Designing a minibinder against a type III secretion co-chaperone

The target is an EscG/YscG/SsaH family type III secretion system needle protein co-chaperone from Parashewanella, or possibly one domain of it.

Target sequence: MMESEDKRLLVEAAVAAGNHGLKKQAYAMIKVFPELILDEEDRKICTSVIYFALNEASKAVSELQSCNSEAAQALRVLFSGPISSQKQKEVLSNKLIAVRS

Its site is mostly helical. Target residues Leu9, Leu10, Ala13, Ala17, Ala28, Met29, Val32 and Leu36 offer nonpolar surface, while Glu5, Asp6, His20, Lys24, Gln25, Lys31 and Glu35 offer polar or charged groups. The binder has 93 residues and faces the site mainly with helices 3 and 4.

Starting binder: SSELTLENAVREVDEVIEEYERGRVTKERLRRLIDRLERLLEKMGLKNPRIRRLIRRFIKIARRKLEEEGDLKAAVEAADAIAALLEVAEYLQ

Predicted starting complex, target first:
Amino acid sequence: MMESEDKRLLVEAAVAAGNHGLKKQAYAMIKVFPELILDEEDRKICTSVIYFALNEASKAVSELQSCNSEAAQALRVLFSGPISSQKQKEVLSNKLIAVRS
Amino acid sequence: SSELTLENAVREVDEVIEEYERGRVTKERLRRLIDRLERLLEKMGLKNPRIRRLIRRFIKIARRKLEEEGDLKAAVEAADAIAALLEVAEYLQ
Repeated sequence: MMESEDKRLLVEAAVAAGNHGLKKQAYAMIKVFPELILDEEDRKICTSVIYFALNEASKAVSELQSCNSEAAQALRVLFSGPISSQKQKEVLSNKLIAVRS
Repeated sequence: SSELTLENAVREVDEVIEEYERGRVTKERLRRLIDRLERLLEKMGLKNPRIRRLIRRFIKIARRKLEEEGDLKAAVEAADAIAALLEVAEYLQ
């Protein structure tokens, strides 16, 4: 089973990939999430954060539609809003993923 | 076969993905690719032990999918993720 620190590092790697124009690499990482993140909602939350880092906010929000937790609801609002920089939103979402671990 | 570099390993992963999509990838082809990715990880000397440990976990997953489960698709996807992590690793040091 993957430890919470490893999940955080994987998301950080995928976000770094997105921020450096390595979109293909970010998608490659998402494809292996079913093997690494067993909880479906955690998996969808992590995937949504990465889509957001790839500047694909509508995909990020869509990924969260089937999630019912308060964390997922907060992320849908955050990713949909016109507020704050993309980078600030990414920092806040990464912290939320780490807390859920 | 090519020199053991990140650029060449990424190219080989892309070739294996194309071969898989055309139904042409073999277990032996994938085994050699995974072995090469592991050797590349050790050669690169990444400073961050957390990144090295994470990539080694993906190598273990790829091998399990290939050798124990016979799941060529999952093995290809894991190899693709390994190469992706190696490419991103400099930004995580």

All structures and binding effects here come from computation, not experiment. Each candidate changes the best binder so far, the parent sequence, and is compared with it.

1. With Leu54Ile/Glu77Asp/Ala78Glu/Ala81Asn, predicted affinity decreases sharply. In the parent, Leu54 on helix 3 rests against target Leu9 and Leu10, and Ala81 on helix 4 meets target Val32, which positions 77 and 78 only graze. The candidate cannot be placed reliably, so its contacts are unknown. Polar groups beside Val32 may be costly, but no change is isolated.

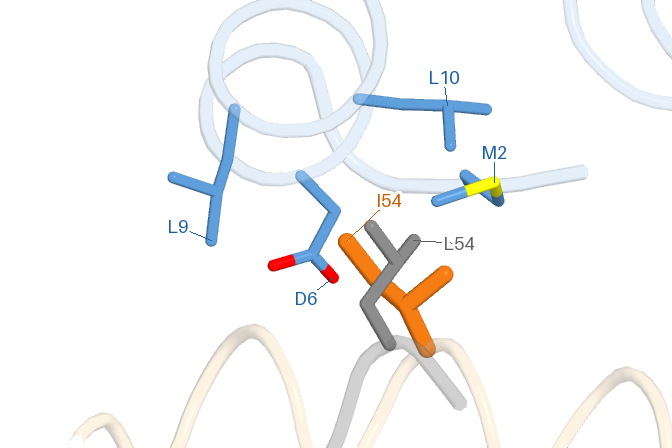
Leu54Ile near target Asp6, Leu9 and Leu10, with the old side chain gray, the new one orange and target residues blue. Dashes in these pictures mark polar contacts in a single prediction; the text follows the consensus of the predictions, so the two can differ.

2. Arg57Leu/Lys65Tyr/Asp80Phe/Val88Trp causes a large decrease in predicted affinity. It removes the charges through which helix 3 residues Arg57 and Lys65 pair with target Asp6 and Glu35. On helix 4, large rings replace Asp80, beside target Ala28, and Val88, beside target Ala13, Ala17 and Met29. Crowding is plausible, though no dependable model of the complex emerges.

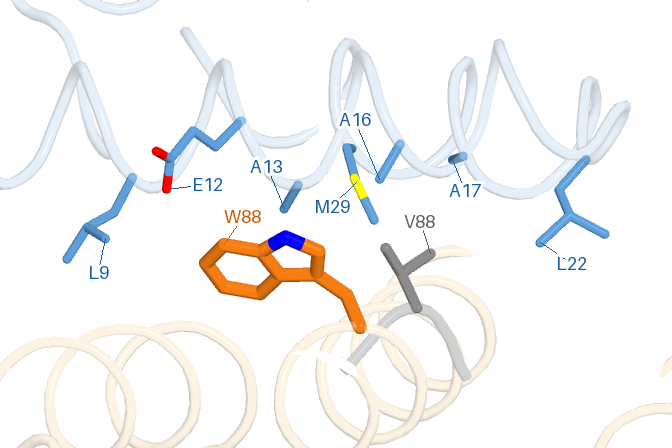
Val88Trp beside target Ala13, Ala17 and Met29.

3. Val88Ile/Tyr91Asn, late in helix 4, lowers predicted affinity greatly. Ile88 keeps target Ala17 but trades Ala13 and Met29 for Gln25. Asn91 meets target Leu22 instead of His20, and binder Leu92 leaves target Ala13. Losing the ring that covered His20 may loosen this end of the helix.

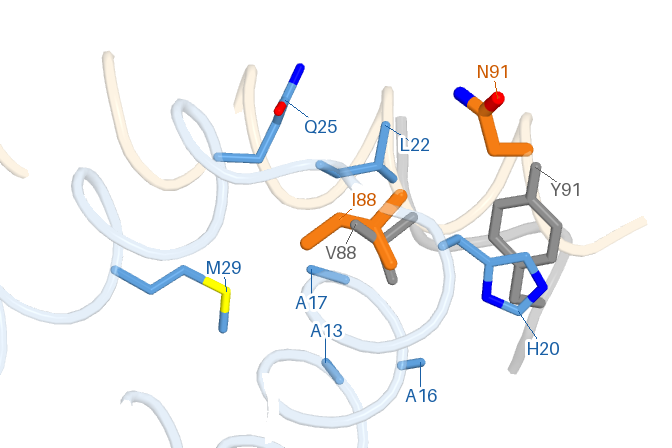
Val88Ile/Tyr91Asn near target Ala17, His20, Leu22 and Gln25.

4. Predicted affinity falls steeply with Ala81Gly/Ala84Val. These helix 4 alanines lie against the target, Ala81 on Val32 and Ala84 on Gln25 and Met29. No trustworthy binding arrangement is found for the candidate. Glycine removes a methyl group and valine adds branching, and both favor helices less than alanine does.

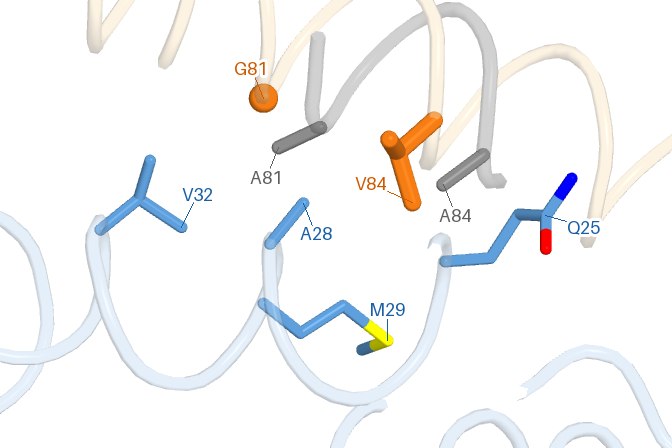
Ala81Gly/Ala84Val facing target Gln25, Met29 and Val32.

5. Asp80Glu/Tyr91Ser also brings a large decrease in predicted affinity. Glu80 touches target Ala28 just as aspartate did. Ser91, however, gives up target His20 and finds no lasting partner, and binder Leu92 again leaves target Ala13. Together with candidate 3, this suggests that position 91 benefits from a large side chain.

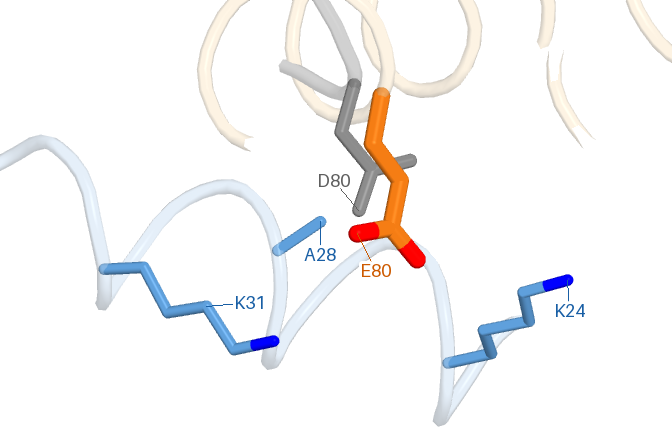
Asp80Glu near target Lys24, Ala28 and Lys31.

6. For Arg50Trp/Phe58Trp, both on helix 3, predicted affinity is far lower. Position 50 swaps a salt bridge with target Glu5 for contact with Leu9. Position 58 keeps target Leu10 and Val32 but exchanges Leu36 for Met2. Further along, binder Ile61 loses target Leu36 and Arg64 loses its bridge to target Glu35, so the larger rings may displace the helix.

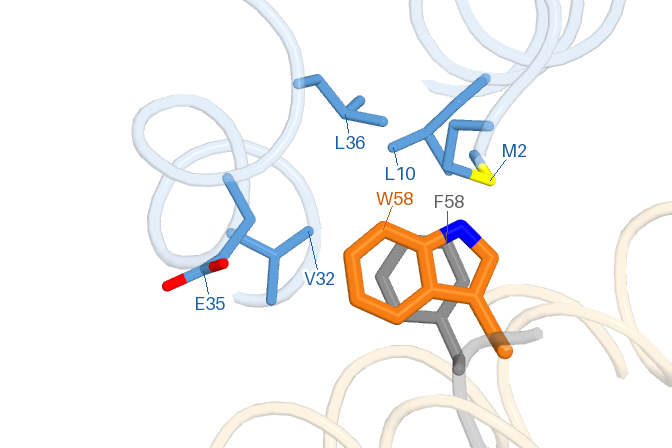
Phe58Trp among target Met2, Leu10, Val32 and Leu36.

7. Phe58Met/Val88Ile increases predicted affinity. Met58 retains only target Leu10, giving up Val32 and Leu36, while Ile88 holds target Ala13 and Ala17 and exchanges Met29 for Gln25. Binder Leu54 gains target Asp6 and Leu92 gains target His20, although Arg64 loses its salt bridge. Flexible methionine may let the helices settle better, but the two effects cannot be separated. This becomes the parent sequence.

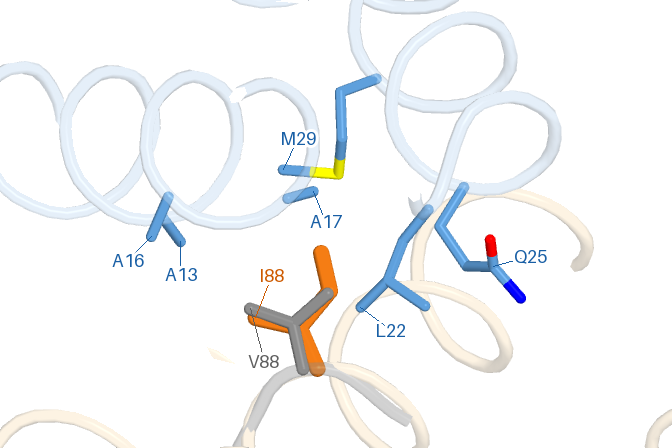
Val88Ile beside target Ala13, Ala17, Gln25 and Met29.

8. With Ala78Phe alone, predicted affinity increases again. Alanine at this helix 4 position hardly reaches target Val32, whereas phenylalanine lies against Val32, Glu35 and Leu36. Binder Ile61 loses target Leu36, but the ring appears to more than compensate, covering nonpolar surface that position 58 has vacated. The change is carried forward.

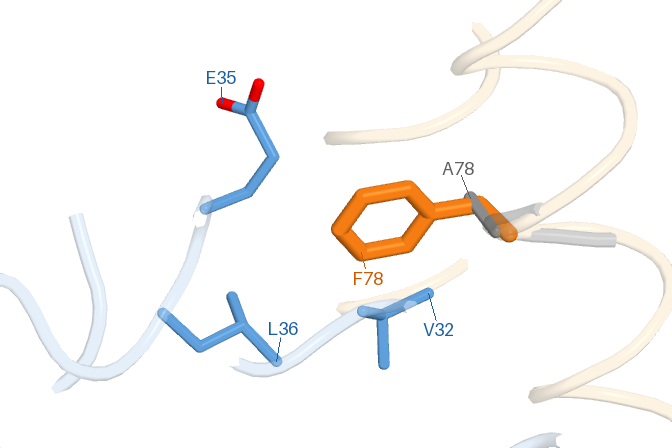
Ala78Phe against target Val32, Glu35 and Leu36.

9. Glu87Leu/Ile88Asn, on helix 4, decreases predicted affinity. Leu87 still touches target Gln25 but cannot form glutamate's hydrogen bond to it. Asn88 only brushes target Ala13 and Ala17, where isoleucine sat firmly, and binder Leu92 loses target His20. Each new side chain seems mismatched to its surroundings, so either could be responsible.

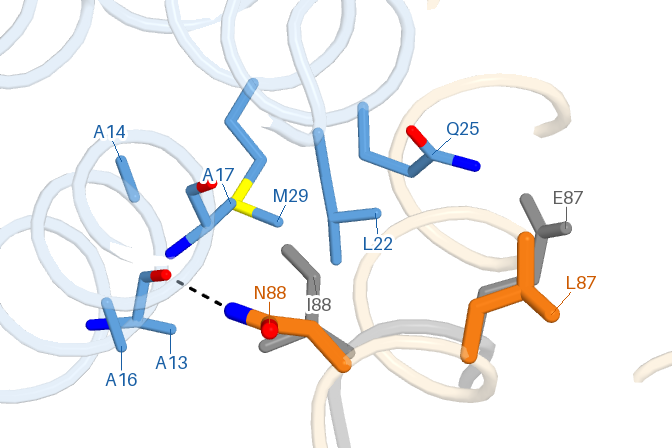
Glu87Leu/Ile88Asn near target Ala13, Ala17 and Gln25.

10. Predicted affinity drops heavily with Arg50Lys/Met58Tyr/Phe78Met/Ala81Thr. Lys50 bridges to target Glu5, Tyr58 adds target Met2 and Leu36, and Thr81 hydrogen-bonds to the backbone of target Ala28. Against these gains, Met78 loses target Glu35 and binder Leu54 loses target Leu10. The contacts do not readily explain so large a decrease.

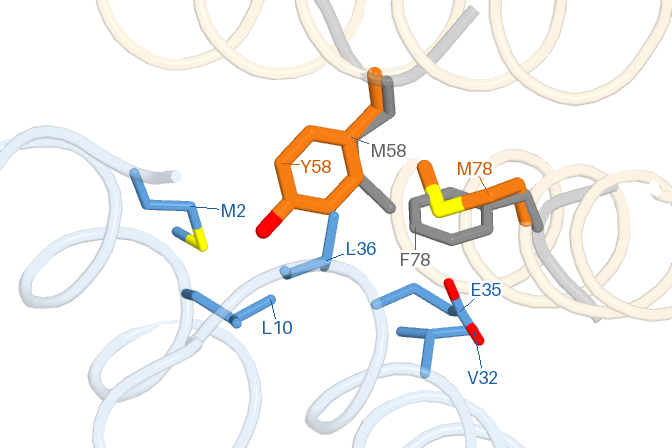
Met58Tyr/Phe78Met near target Met2, Leu10, Val32 and Leu36.

11. Leu86Met leaves predicted affinity essentially unchanged. Neither side chain at this helix 4 position makes sustained contact with the target, which probably explains why one nonpolar residue can stand in for the other. The parent sequence keeps leucine.

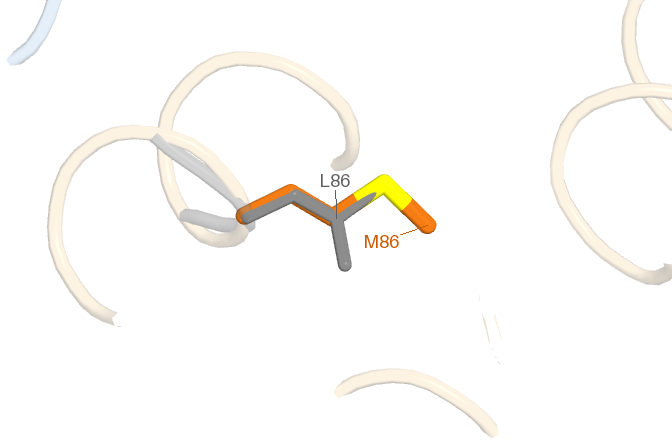
Leu86Met, with no target residue close enough to be drawn.

12. Arg57Ser/Asp80Glu/Ala84Glu/Ile88Val raises predicted affinity. Glu80, longer than aspartate, forms a salt bridge with target Lys31 and contacts Ala28. Glu84 keeps target Gln25, adds Ala28 and bridges to Lys24. Meanwhile, Ser57 gives up arginine's bridges to target Glu3 and Asp6, and Val88 loses target Ala13. The new charge pairs on helix 4 plausibly outweigh these losses, though none is tested alone. All four changes enter the parent sequence.

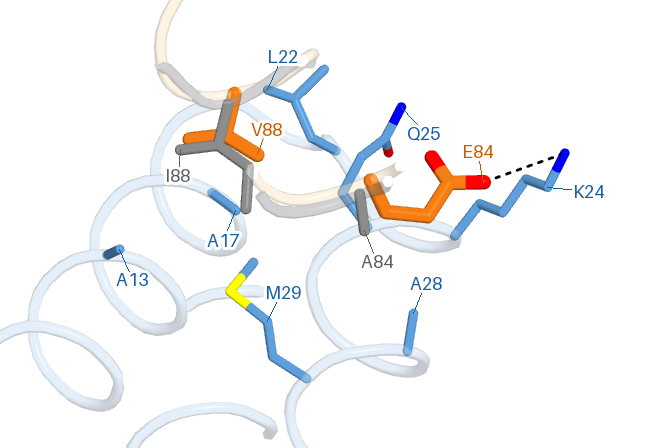
Ala84Glu/Ile88Val near target Ala17, Lys24, Gln25 and Ala28.

13. With Arg50Glu/Glu77Pro/Glu80Asn/Val88Tyr, predicted affinity decreases. Glu50 turns a salt bridge with target Glu5 into a meeting of like charges, and neutral Asn80 loses the bridge to target Lys31. Pro77 remains peripheral but may strain helix 4. Tyr88 spreads over target Ala13, Ala16, Ala17 and Leu22, while binder Ala81 and Leu92 lose their partners. Poorer charge matching is one likely contributor.

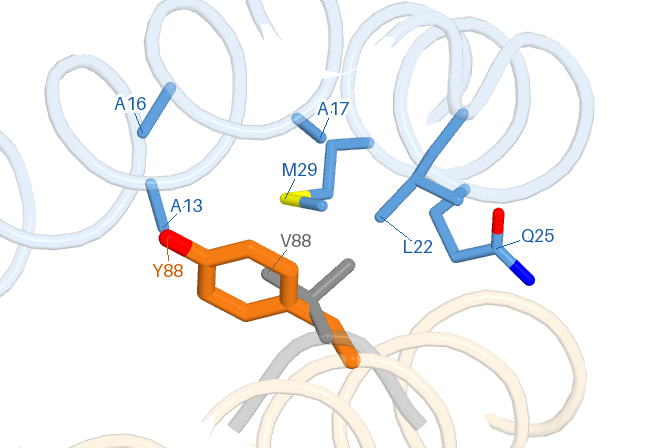
Val88Tyr beside target Ala13, Ala16, Ala17 and Leu22.

14. Met58Tyr by itself produces a large decrease in predicted affinity. Tyrosine keeps methionine's contact with target Leu10 and adds Met2 and Leu36, while binder Leu54 loses target Met2. Touching more residues does not ensure a better fit: a rigid ring may sit awkwardly here, and its hydroxyl may be poorly accommodated. This change could also account for much of the decrease in candidate 10.

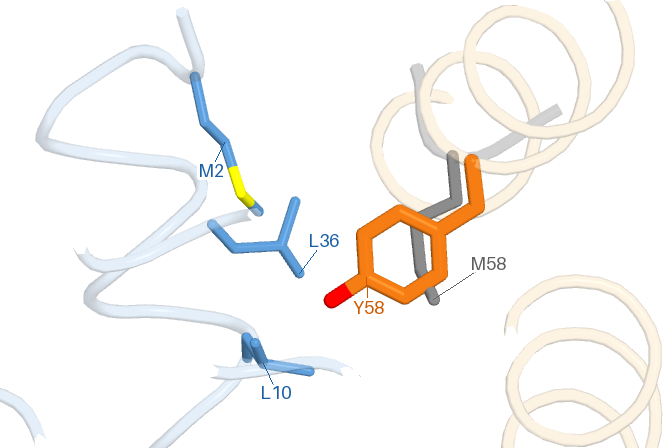
Met58Tyr among target Met2, Leu10 and Leu36.

15. Val10Leu/Arg53Phe/Glu77Asp/Phe78Asp lowers predicted affinity. Binder position 10, on helix 1, loses a marginal contact with target Lys24, and Asp77 comes against target Lys31. Phe53, on helix 3, touches target Asp6 but forfeits arginine's bridges to Glu5 and Asp6. Asp78 abandons target Val32 and Leu36 and puts negative charge near Glu35. The changes at 53 and 78 seem the likeliest causes.

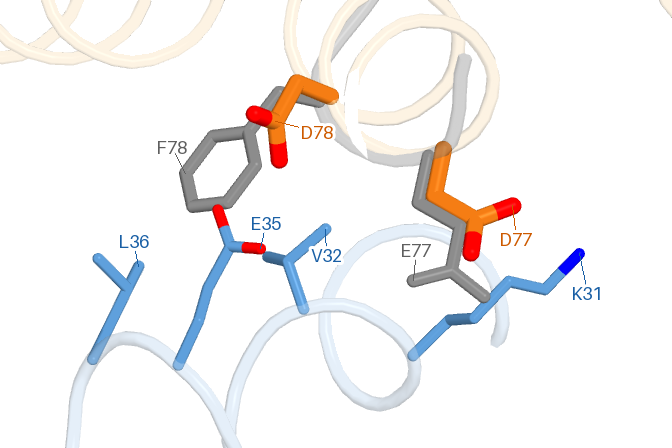
Glu77Asp/Phe78Asp near target Lys31, Val32, Glu35 and Leu36.

16. Predicted affinity decreases greatly with Met58Trp/Lys65Ala/Ala74Gly/Phe78Tyr. Trp58 extends from target Leu10 to Val32 and Leu36, while Tyr78 loses Leu36 and hydrogen-bonds to target Glu35. Ala65 cannot keep lysine's salt bridge to Glu35, and Gly74 loses a faint contact with it. Competition between the rings and the missing bridge may both contribute.

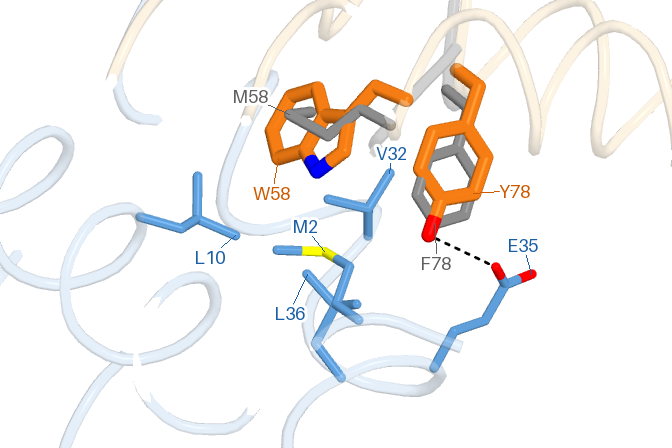
Met58Trp/Phe78Tyr around target Leu10, Val32, Glu35 and Leu36.

The best design overall is candidate 12, which differs from the start by Arg57Ser/Phe58Met/Ala78Phe/Asp80Glu/Ala84Glu. Its predicted affinity is far higher than the starting binder's, and its interface is modelled with confidence.

Final binder: SSELTLENAVREVDEVIEEYERGRVTKERLRRLIDRLERLLEKMGLKNPRIRRLIRSMIKIARRKLEEEGDLKAAVEFAEAIAELLEVAEYLQ

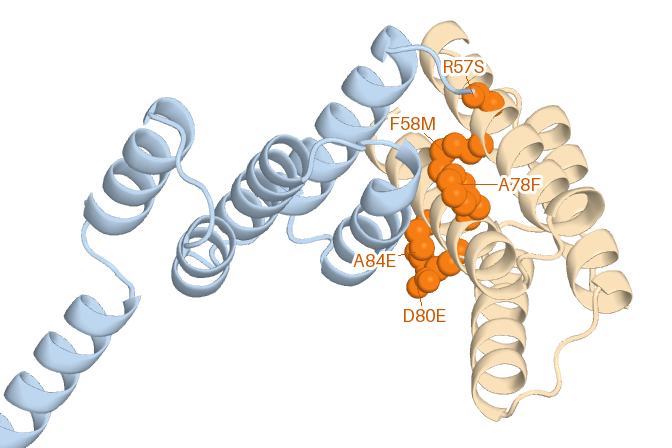
The final complex, with the target pale blue, the binder pale orange and side chains that differ from the start as orange spheres.

The predictions favor a nonpolar center with well-fitted side chains. The clearest evidence supports phenylalanine at binder position 78, covering target Val32 and Leu36, and methionine rather than tyrosine at 58, against target Leu10. The best design also keeps Ile51 and Leu54 on target Leu9, Ala81 on target Val32, and Leu85 on target Met29. Valine or isoleucine suits position 88, by target Ala17, and tyrosine suits 91, by target His20.

Around this center, the predictions favor complementary polar groups: binder Arg50, Arg53 and Lys65 for target Glu5, Asp6 and Glu35; binder Asp14, Glu80 and Glu84 for target Lys24 and Lys31; and binder Glu87 for target Gln25. They disfavor tyrosine or tryptophan at 58, acids at 50 or 78, asparagine or large rings at 88, small polar residues at 91, and replacing Ala81. Apart from Met58Tyr, these cautions rest on combined changes and are less certain.